# Working through a nanobody interface with a bacterial DUF5615 protein

The target, a bacterial DUF5615 domain-containing protein: MKILIDMNLSPDWVAVLNKYNIEAVHWSTIGKPDAKDTVIMEWARDNNYIVFTHDLDFGTLLAATQANTPSVIQVRTQDVLPASIENLVVSALSQFETQLINGALVTIDQATSKVRILPIIPKSK

The starting binder, a nanobody of 115 residues: QLQLVESGGGLVQAGGSMRLSCAASRNIEDYLVGWHRQAPGKQRELVAKIFKEFINYADSVKGRFTISRDNTKNTVYLQMNSLKVEDTAVYYCAALDIDEMEKYWGQGTQVTVSS

The predicted pose of the binder on its target:
């Protein structure tokens, strides 16, 4: 399982995830800091990475494109520094590993996690 | 609570053009916004959708219709060219809240294309 960390999360997450034997890279080592979300998403898809982000835009793009990949983990907590949510994130990665490998949107908050299997098909009325 | 109001519909001759507007009550930059249409006796169908730089069209309108947005006016547009009688429908604007998986709908605007 390979994790691509979006620009809106700390690069310190790389070392934190590596501590749990999870391969991770931060977008700042891959491309331009101002890259569009579609560029990041395409790179993650092409290289078999799961996107880790604080941004809701990747989930919206998955719904818009009805894509099967990349999987996305989005955190909805107020504080997203590793010191605050390390255990929450690592627990979610372990719990939803099969879904994340096969295509899923995982949304994490302090109380609960939501999992949506890709492709996302928005409800009609 | 997001409110959407469509305008710009009416009667137009086949081969003509028309521009629809969807005015939102607040900023919609972070929403997936789409135009849908419902012809008499048919199910509602997606026509075009836009989210930031992502744009997609139904095959039946590709090359004829253009979706665009103006974030300073909280408005999404549908430019319809080379109109055909089969484009006759009520056109609805919708915005998707991905967090709740809920759509907000306008009341619709009638487009009638005469031969």
């Amino acid at each position: 399982m390979k994790i691509l960390i979006d620009m809106n999360l700390s690069p310190d997450w790389v070392a934190v995830l590596n501590k749990y034997n999870i391969e991770a890279v931060h977008w700042s080592t891959i491309g331009k800091p101002d890259a569009k979300d579609t560029v990041i998403m395409e790179w993650a898809r092409d290289n078999n990475y799961i996107v880790f982000t604080h941004d809701l835009d990747f989930g919206t793009l998955l719904a818009a494109t009805q894509a099967n990949t990349p999987s996305v983990i989005q955190v909805r907590t107020q504080d997203v520094l590793p010191a605050s949510i390390e255990n929450l994130v690592v627990s979610a990665l372990s719990q939803f590993e099969t879904q994340l490998i096969n295509g899923a949107l995982v949304t994490i908050d302090q109380a609960t996690s939501k999992v949506r299997i890709l492709p996302i098909i928005p409800k009609s009325k | 609570q997001l409110q959407l109001v469509e305008s710009g519909g009416g009667l137009v001759q086949a081969g003509g053009s028309m521009r629809l507007s969807c005015a939102a009550s607040r900023n919609i930059e972070d929403y997936l916004v789409g135009w849908h249409r419902q012809a008499p006796g048919k199910q509602r169908e997606l026509v075009a959708k836009i989210f930031k730089e992502f744009i997609n069209y139904a095959d039946s309108v590709k090359g004829r219709f253009t979706i665009s947005r103006d974030n300073t006016k909280n408005t999404v547009y549908l430019q319809m060219n080379s109109l055909k009688v089969e484009d006759t429908a009520v056109y609805y604007c919708a915005a998707l809240d991905i967090d709740e998986m809920e759509k907000y709908w306008g009341q619709g605007t009638q487009v009638t294309v005469s031969s």

The site has a helical face that includes target D57, T60, L61 and A64. It also takes in strand residues from L105 to R116, the loop residue R76, and a tail running from I120 to K125. The binder's CDR1 and CDR2 loops meet the helical face, while CDR3 reaches from there to the strands and tail. Numbering is sequential along each chain and follows no antibody scheme.

All structures and changes in binding here come from computation, not from experiment. Each round makes replacements in the incumbent, the best design so far, and is judged against it.

## CDR2 and the helical face

Round 1. Binder F51 rests on target D57, T60 and L61, binder F54 covers target L61, A64 and T65, and binder K103 grazes the tail. Is F51L with F54L and K103N predicted to be a gain-of-affinity combination?

Result: No, predicted affinity falls sharply, and the variant has no reliable placement on the target. Leucines may cover the helix less well than the broad aromatic rings, but no single replacement can be blamed.

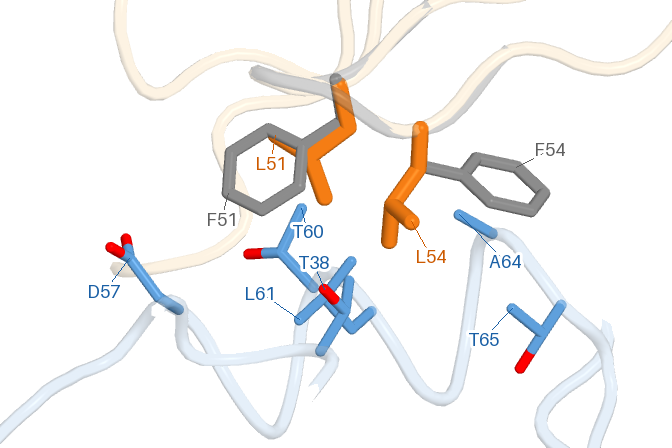
F54L and F51L overlaid on the incumbent's pose near target D57, T60, L61 and A64, with old side chains gray, new ones orange and target residues blue. Throughout, dashed lines are the polar contacts of just the one model drawn; some don't hold up in repeat predictions, and the text doesn't count them.

Round 2. Binder K49 makes a hydrogen bond to the backbone of target A64. If the budget covers only variants predicted to bind better, does K49D qualify?

Result: It does not. Computed binding drops steeply, and the bound arrangement becomes uncertain. Lysine can donate a hydrogen bond to a backbone carbonyl, whereas the short, negative aspartate cannot, which probably explains the loss.

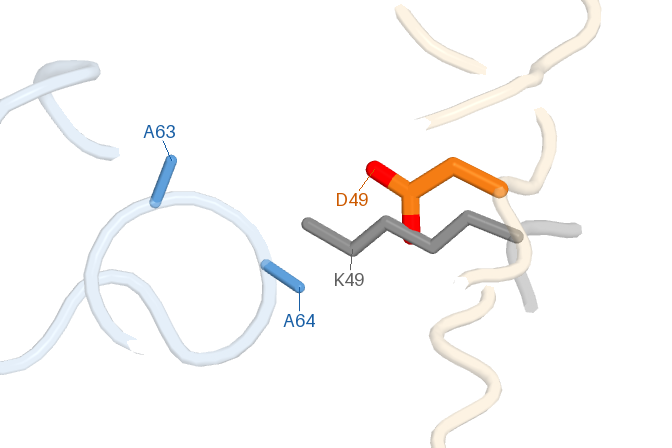
K49D beside target A63 and A64.

Round 3. The ring of binder F51 lies against target D57, T60 and L61, and F51Y adds a hydroxyl to it. Is this variant expected to bind less well than the incumbent?

Result: Yes, much weaker binding is predicted, and no convincing complex emerges. The ring seems to occupy a snug spot where a hydroxyl lacks either room or a hydrogen-bonding partner.

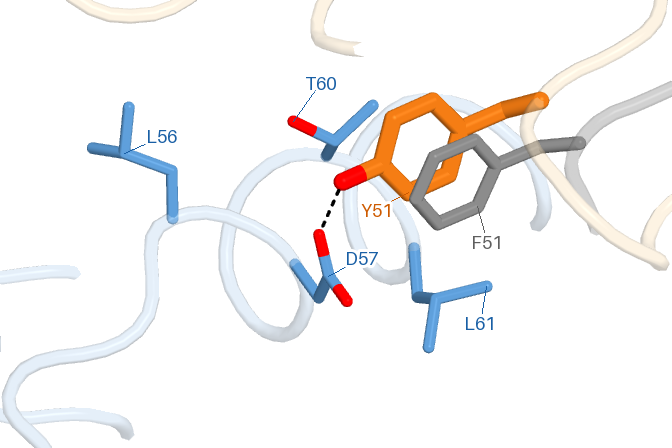
F51Y among target L56, D57, T60 and L61.

## Where CDR3 meets the helix

Round 4. Binder L32 touches target A64, binder I98 sits against target G59, T60 and I120, and binder K103 brushes target P122 and K123. If L32F, I98M and K103S were made, would the predicted binder be stronger or weaker?

Result: Far weaker in the prediction, with no dependable pose. A bulkier ring or a longer chain might crowd the helix, though this round cannot separate the replacements.

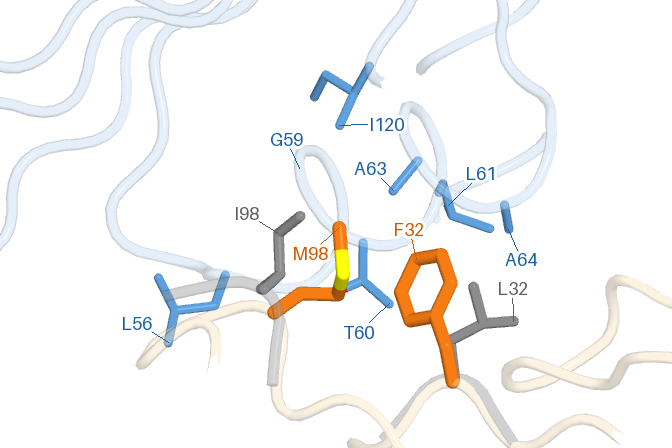
I98M and L32F overlaid on the incumbent's pose near target G59, T60, A63, A64 and I120.

Round 5. I98T puts a smaller, polar side chain in place of the isoleucine that touches target G59, T60 and I120. Is it predicted to be a gain-of-affinity replacement?

Result: Yes, predicted affinity improves, and I98T is carried forward. Binder T98 rests on target T60 and forms a hydrogen bond with it. Nearby, binder E100 gains a salt bridge to target K114, and the backbones of binder M101 and target K123 become hydrogen bonded. Threonine keeps isoleucine's branching while offering the target's hydroxyl a partner, which may help the whole loop settle.

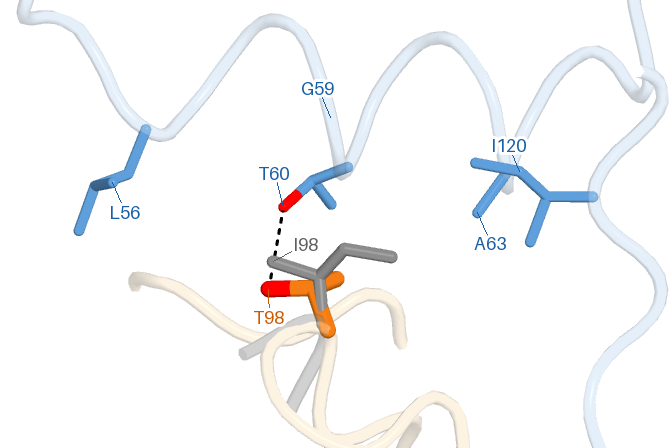
I98T with target L56, G59, T60, A63 and I120.

## From the helix to the strands and tail

Round 6. Binder F54 covers target L61, A64 and T65. Binder D99 forms a salt bridge with target R76 and a backbone hydrogen bond with target R116, while binder M101 contacts target A63, R116, I120 and K123. Only predicted improvements earn a place in the budget, so does F54I with D99Q and M101I qualify?

Result: It does not. Modelled binding is far poorer, and the binder cannot be placed with confidence. Losing the salt bridge while exchanging flexible methionine for branched isoleucine may unsettle CDR3, but the cause is unresolved.

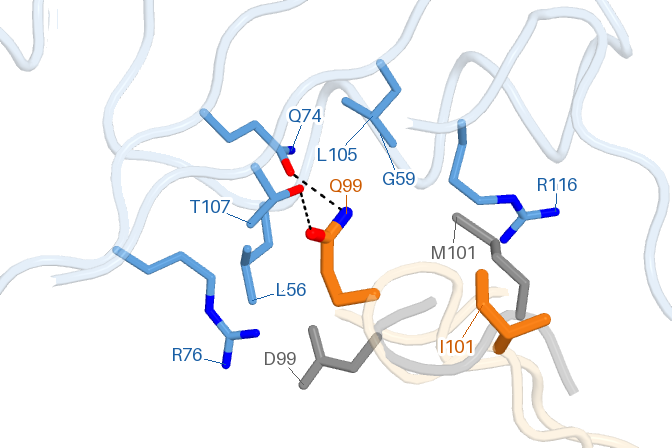
M101I and D99Q near target R76, L105, T107 and R116.

Round 7. D99Y alone replaces the aspartate that pairs with target R76. Is weaker binding predicted for this variant than for the incumbent?

Result: No, comparable binding is expected, and the incumbent stays. Binder Y99 lies against target L56 and T107, hydrogen bonds to target D109 and keeps the backbone bond to target R116. These contacts appear to offset the loss of the salt bridge and of the bond between binder M101 and target K123.

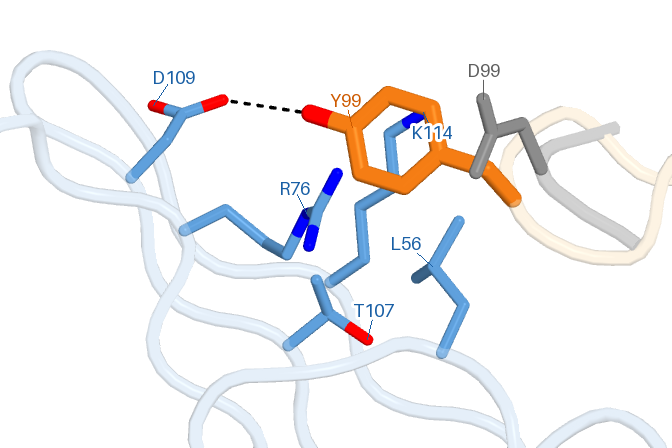
D99Y with target L56, R76, T107, D109 and K114.

Round 8. Binder F54 still lies on the helix, binder T98 bonds to target T60, and binder D99 pairs with target R76. With F54I, T98V and D99Y together, would you expect a stronger or weaker binder?

Result: Neither. Predicted binding is about as before, so nothing is kept. Binder I54 touches target A64 and T65, and binder V98 meets target G59, T60 and A63 without threonine's hydrogen bond. Binder Y99 contacts target R76, T107 and K114 and bonds to D109 and R116. Binder K52 and E53 gain polar links to target D37 and T38, respectively, while binder M101 loses its bond to the tail. The gains and losses plausibly cancel.

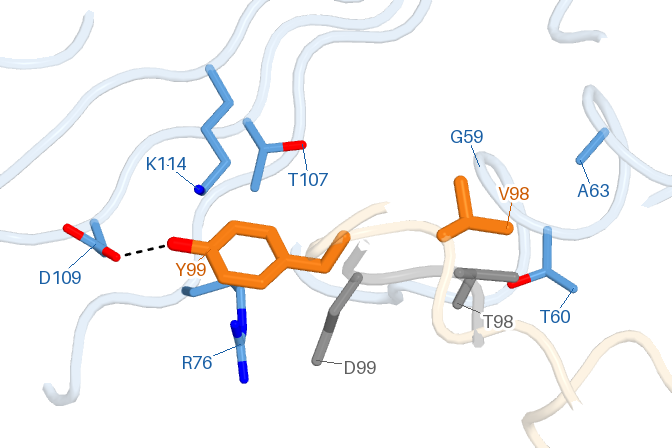
D99Y and T98V near target G59, T60, R76, T107 and D109.

Round 9. Binder F54 and D99 hold the same contacts with the helix and target R76, and binder K103 leans on target P122. Is F54I with D99Y and K103Q predicted to gain affinity?

Result: Yes, computed affinity improves, and all three replacements enter the incumbent. Binder I54 touches target A64, binder Y99 lies against target L56, R76 and T107 and bonds to D109, and binder Q103 hydrogen bonds to the backbone of target K123. Binder M101 loses its own bond to that residue, but binder L32, K49 and T98 add contacts with target A63, Q66 and G59, respectively.

Compared with round 8, this variant retains T98 and adds Q103, so either could account for the difference. A neutral amide may suit the lysine-rich tail better than another lysine does.

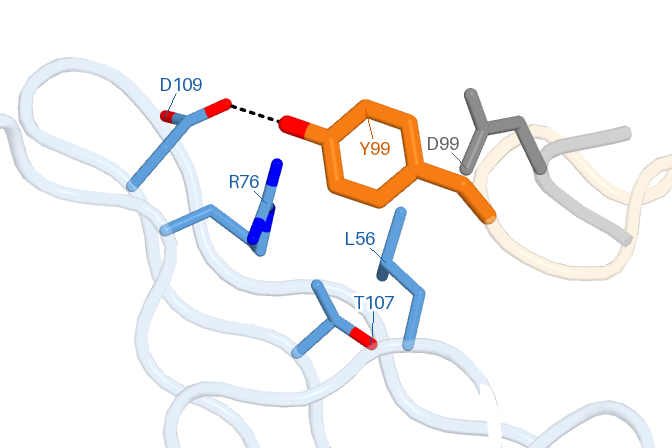
D99Y with target L56, R76, T107 and D109.

Round 10. Binder T98 now bonds to both the side chain and the backbone of target T60, binder Y99 reaches target D109, and binder Q103 holds the backbone of target K123. On a budget reserved for predicted gains, does T98L with Y99E and Q103R qualify?

Result: It does not. Predicted binding falls a long way, leaving no trustworthy pose. Any of the changes could contribute: leucine lacks the hydroxyl, glutamate brings negative charge near target D109, and arginine brings positive charge to a basic tail.

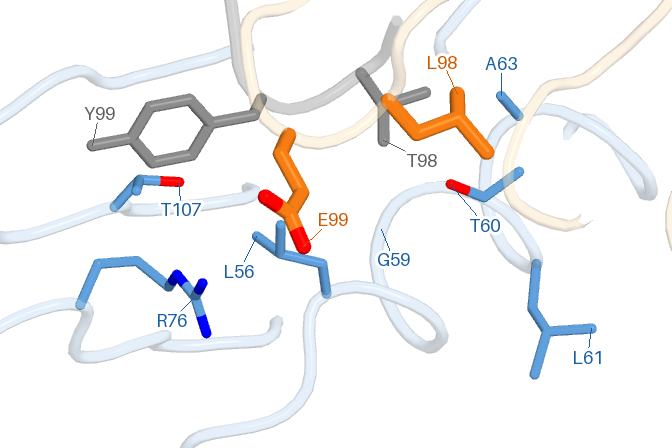
Y99E and T98L overlaid on the incumbent's pose near target L56, G59, T60, R76 and T107.

Round 11. Y99N removes the ring that touches target L56, R76 and T107, along with its hydrogen bond to target D109. Would this variant be expected to bind less well?

Result: No, similar binding is predicted, and Y99 remains. Binder N99 still touches target L56 and R76, and engages R76 through side-chain and backbone hydrogen bonds. This mixed polar and nonpolar patch apparently offers aspartate, tyrosine and asparagine different contacts of similar worth.

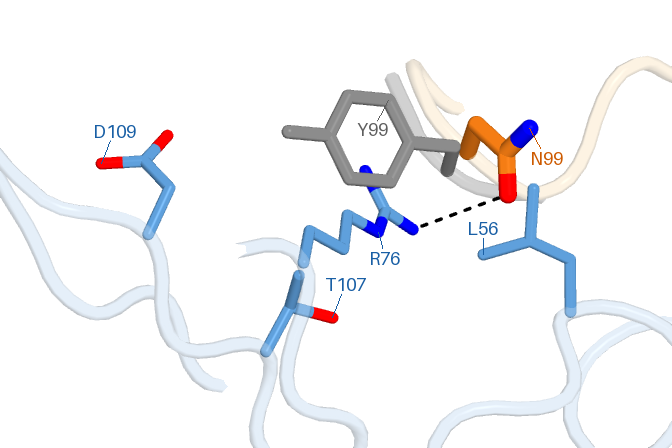
Y99N beside target L56, R76, T107 and D109.

Round 12. Binder M101 lies along target R116 and I120. If M101D were made, would you call the modelled binder stronger or weaker?

Result: Neither. Modelled binding is comparable, and M101 stays. Binder D101 forms salt bridges with target R116 and K123 and a backbone hydrogen bond with the latter. Binder Y99 and Q103 also add contacts, but binder T98 loses its bond to the backbone of target T60. The new charge pairs may only just repay that loss and the cost of stripping water from aspartate.

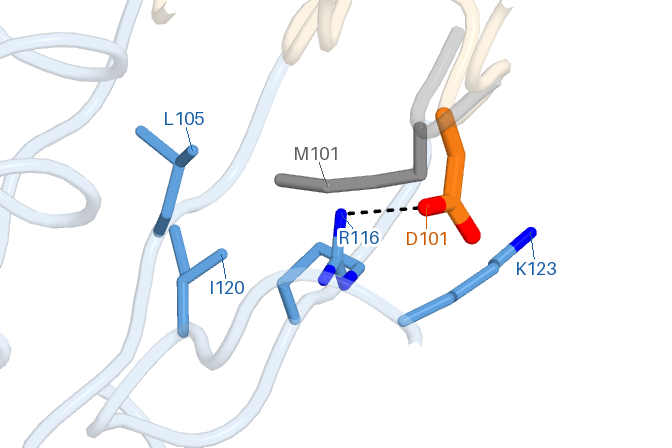
M101D among target L105, R116, I120 and K123.

## Around target D57, A63 and P122

Round 13. Binder F51 rests on target D57, T60 and L61, binder K52 forms a salt bridge with target D57, and binder Q103 bonds to the tail. Is F51N with K52R and Q103I predicted to be a gain-of-affinity combination?

Result: No, it greatly reduces predicted affinity, and no credible binding mode is found. Given rounds 1 and 3, losing F51 is a reasonable suspect, although isoleucine also cannot make glutamine's side-chain hydrogen bond and arginine may fit differently.

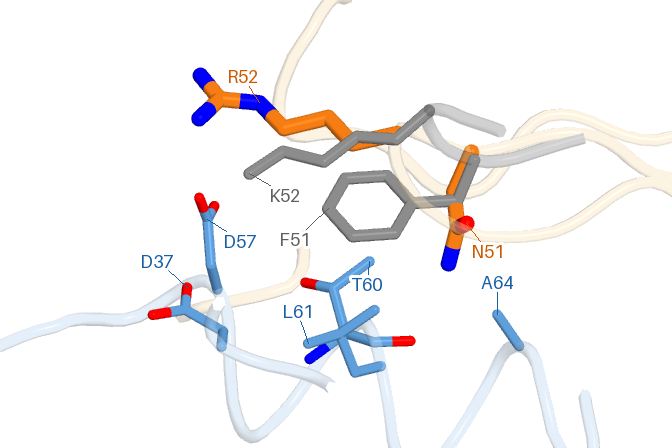
F51N and K52R overlaid on the incumbent's pose near target D37, D57, T60 and L61.

Round 14. Binder D30 sits near the similarly charged target D57, binder L96 touches target P122, and binder Q103 bonds to the backbone of target K123. With funds only for predicted improvements, does D30N with L96M and Q103D qualify?

Result: It does not, as computed binding goes down sharply. Binder N30 skims target T60, and binder M96 spreads over target A63 and I120 to P122. Binder D103 keeps the backbone bond and adds a salt bridge to target R116. Meanwhile, binder E100 switches from target K114 to R76, and binder Y99 and M101 lose contact with target T107 and I120, respectively. This rearrangement of CDR3 may be costly, but the contacts do not clearly explain so large a loss.

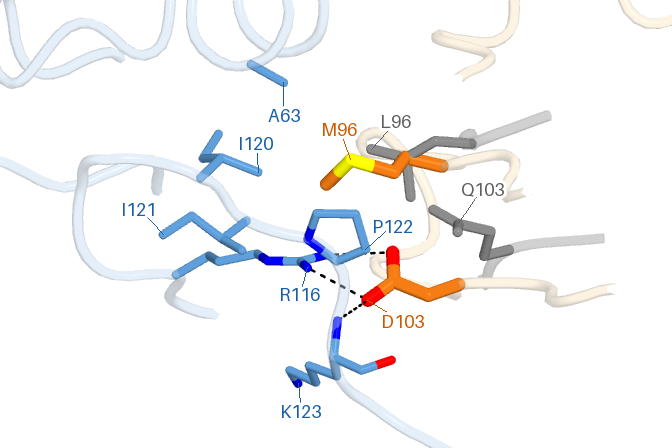
L96M and Q103D near target A63, R116 and I120 to K123.

Round 15. Binder L32 rests on target A63 and A64, and L32V shortens it by one carbon. Would one expect poorer predicted binding than the incumbent's?

Result: Yes, far weaker binding is predicted. Binder V32 touches the same alanines, while binder T98 loses its bond to the backbone of target T60. Leucine's shape may help seat CDR3, although these modest changes hardly account for the size of the effect.

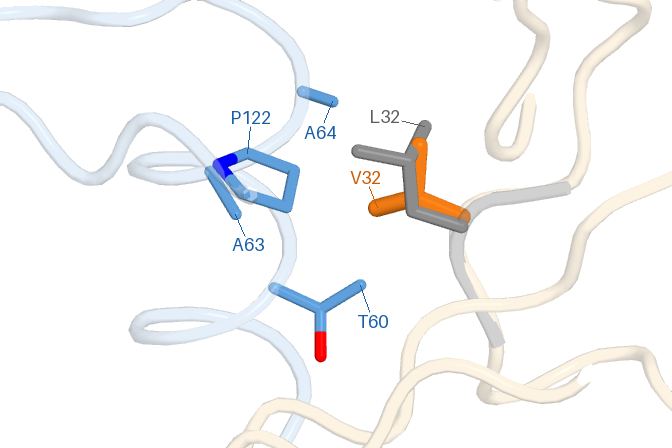
L32V with target T60, A63, A64 and P122.

Round 16. Binder D30 still lies near the acidic target D57. If D30Y were made, would you expect a stronger or weaker binder?

Result: Stronger, by prediction, and D30Y is kept. Binder Y30 makes a backbone hydrogen bond with target T60, while binder K49 loses its bond to target Q66. Relief of charge repulsion is a likely contributor, since the ring shows no packing contact of its own. D30N also removes the charge in round 14, where its companion replacements may mask any benefit.

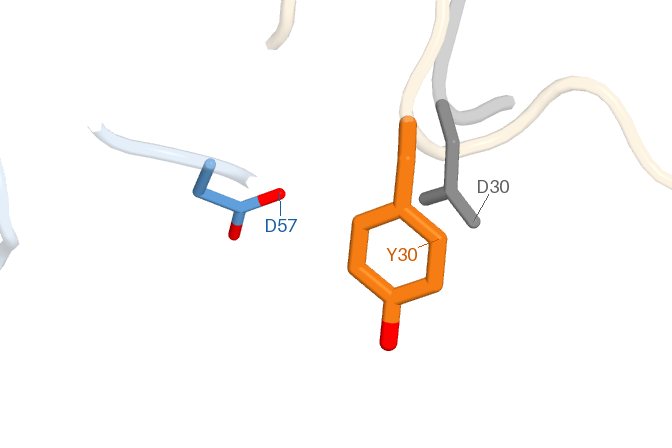
D30Y beside target D57.

## The whole interface

The best design carries D30Y, F54I, I98T, D99Y and K103Q. It is predicted to bind far better than the starting design, and its interface is modelled with confidence.

Its sequence: QLQLVESGGGLVQAGGSMRLSCAASRNIEYYLVGWHRQAPGKQRELVAKIFKEIINYADSVKGRFTISRDNTKNTVYLQMNSLKVEDTAVYYCAALDTYEMEQYWGQGTQVTVSS

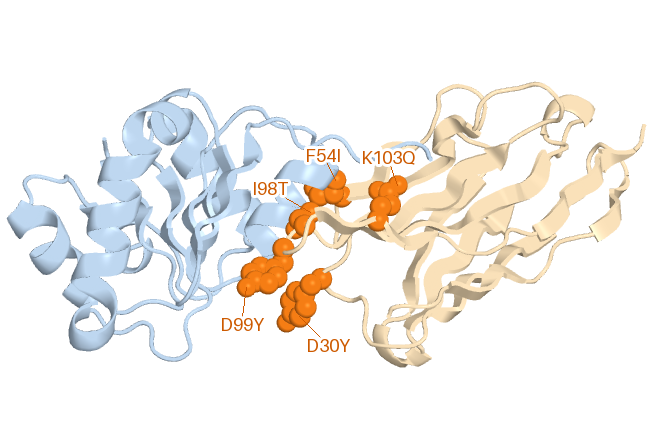
The final complex, with the target pale blue, the binder pale orange and the side chains that differ from the start as orange spheres.

On the helical face, the predictions favor exact shapes: binder F51 against target D57, T60 and L61, binder L32 over target A63 and A64, and binder K49 reaching the backbone of target A64. They also favor a small hydroxyl-bearing side chain at binder position 98 to pair with target T60. Near target D37 and D57, the preferred design retains positive binder K52 and has neutral tyrosine at position 30.

Toward the strands and tail, the predictions allow more variety. Binder position 99 accepts aspartate, tyrosine or asparagine, and position 101 accepts methionine or aspartate. Binder E100 pairs with target K114, while binder L96 and W105 rest on the tail. Binder Q103, bonded to the tail's backbone, is favored in combination with I54 and Y99.

The clearest things to avoid, by prediction, are tyrosine at binder position 51, aspartate at 49 and valine at 32. Methionine and leucine at 98 are also suspect, though they appear only alongside other replacements. Extra salt bridges to the target's basic strand and tail residues do not by themselves promise better predicted binding.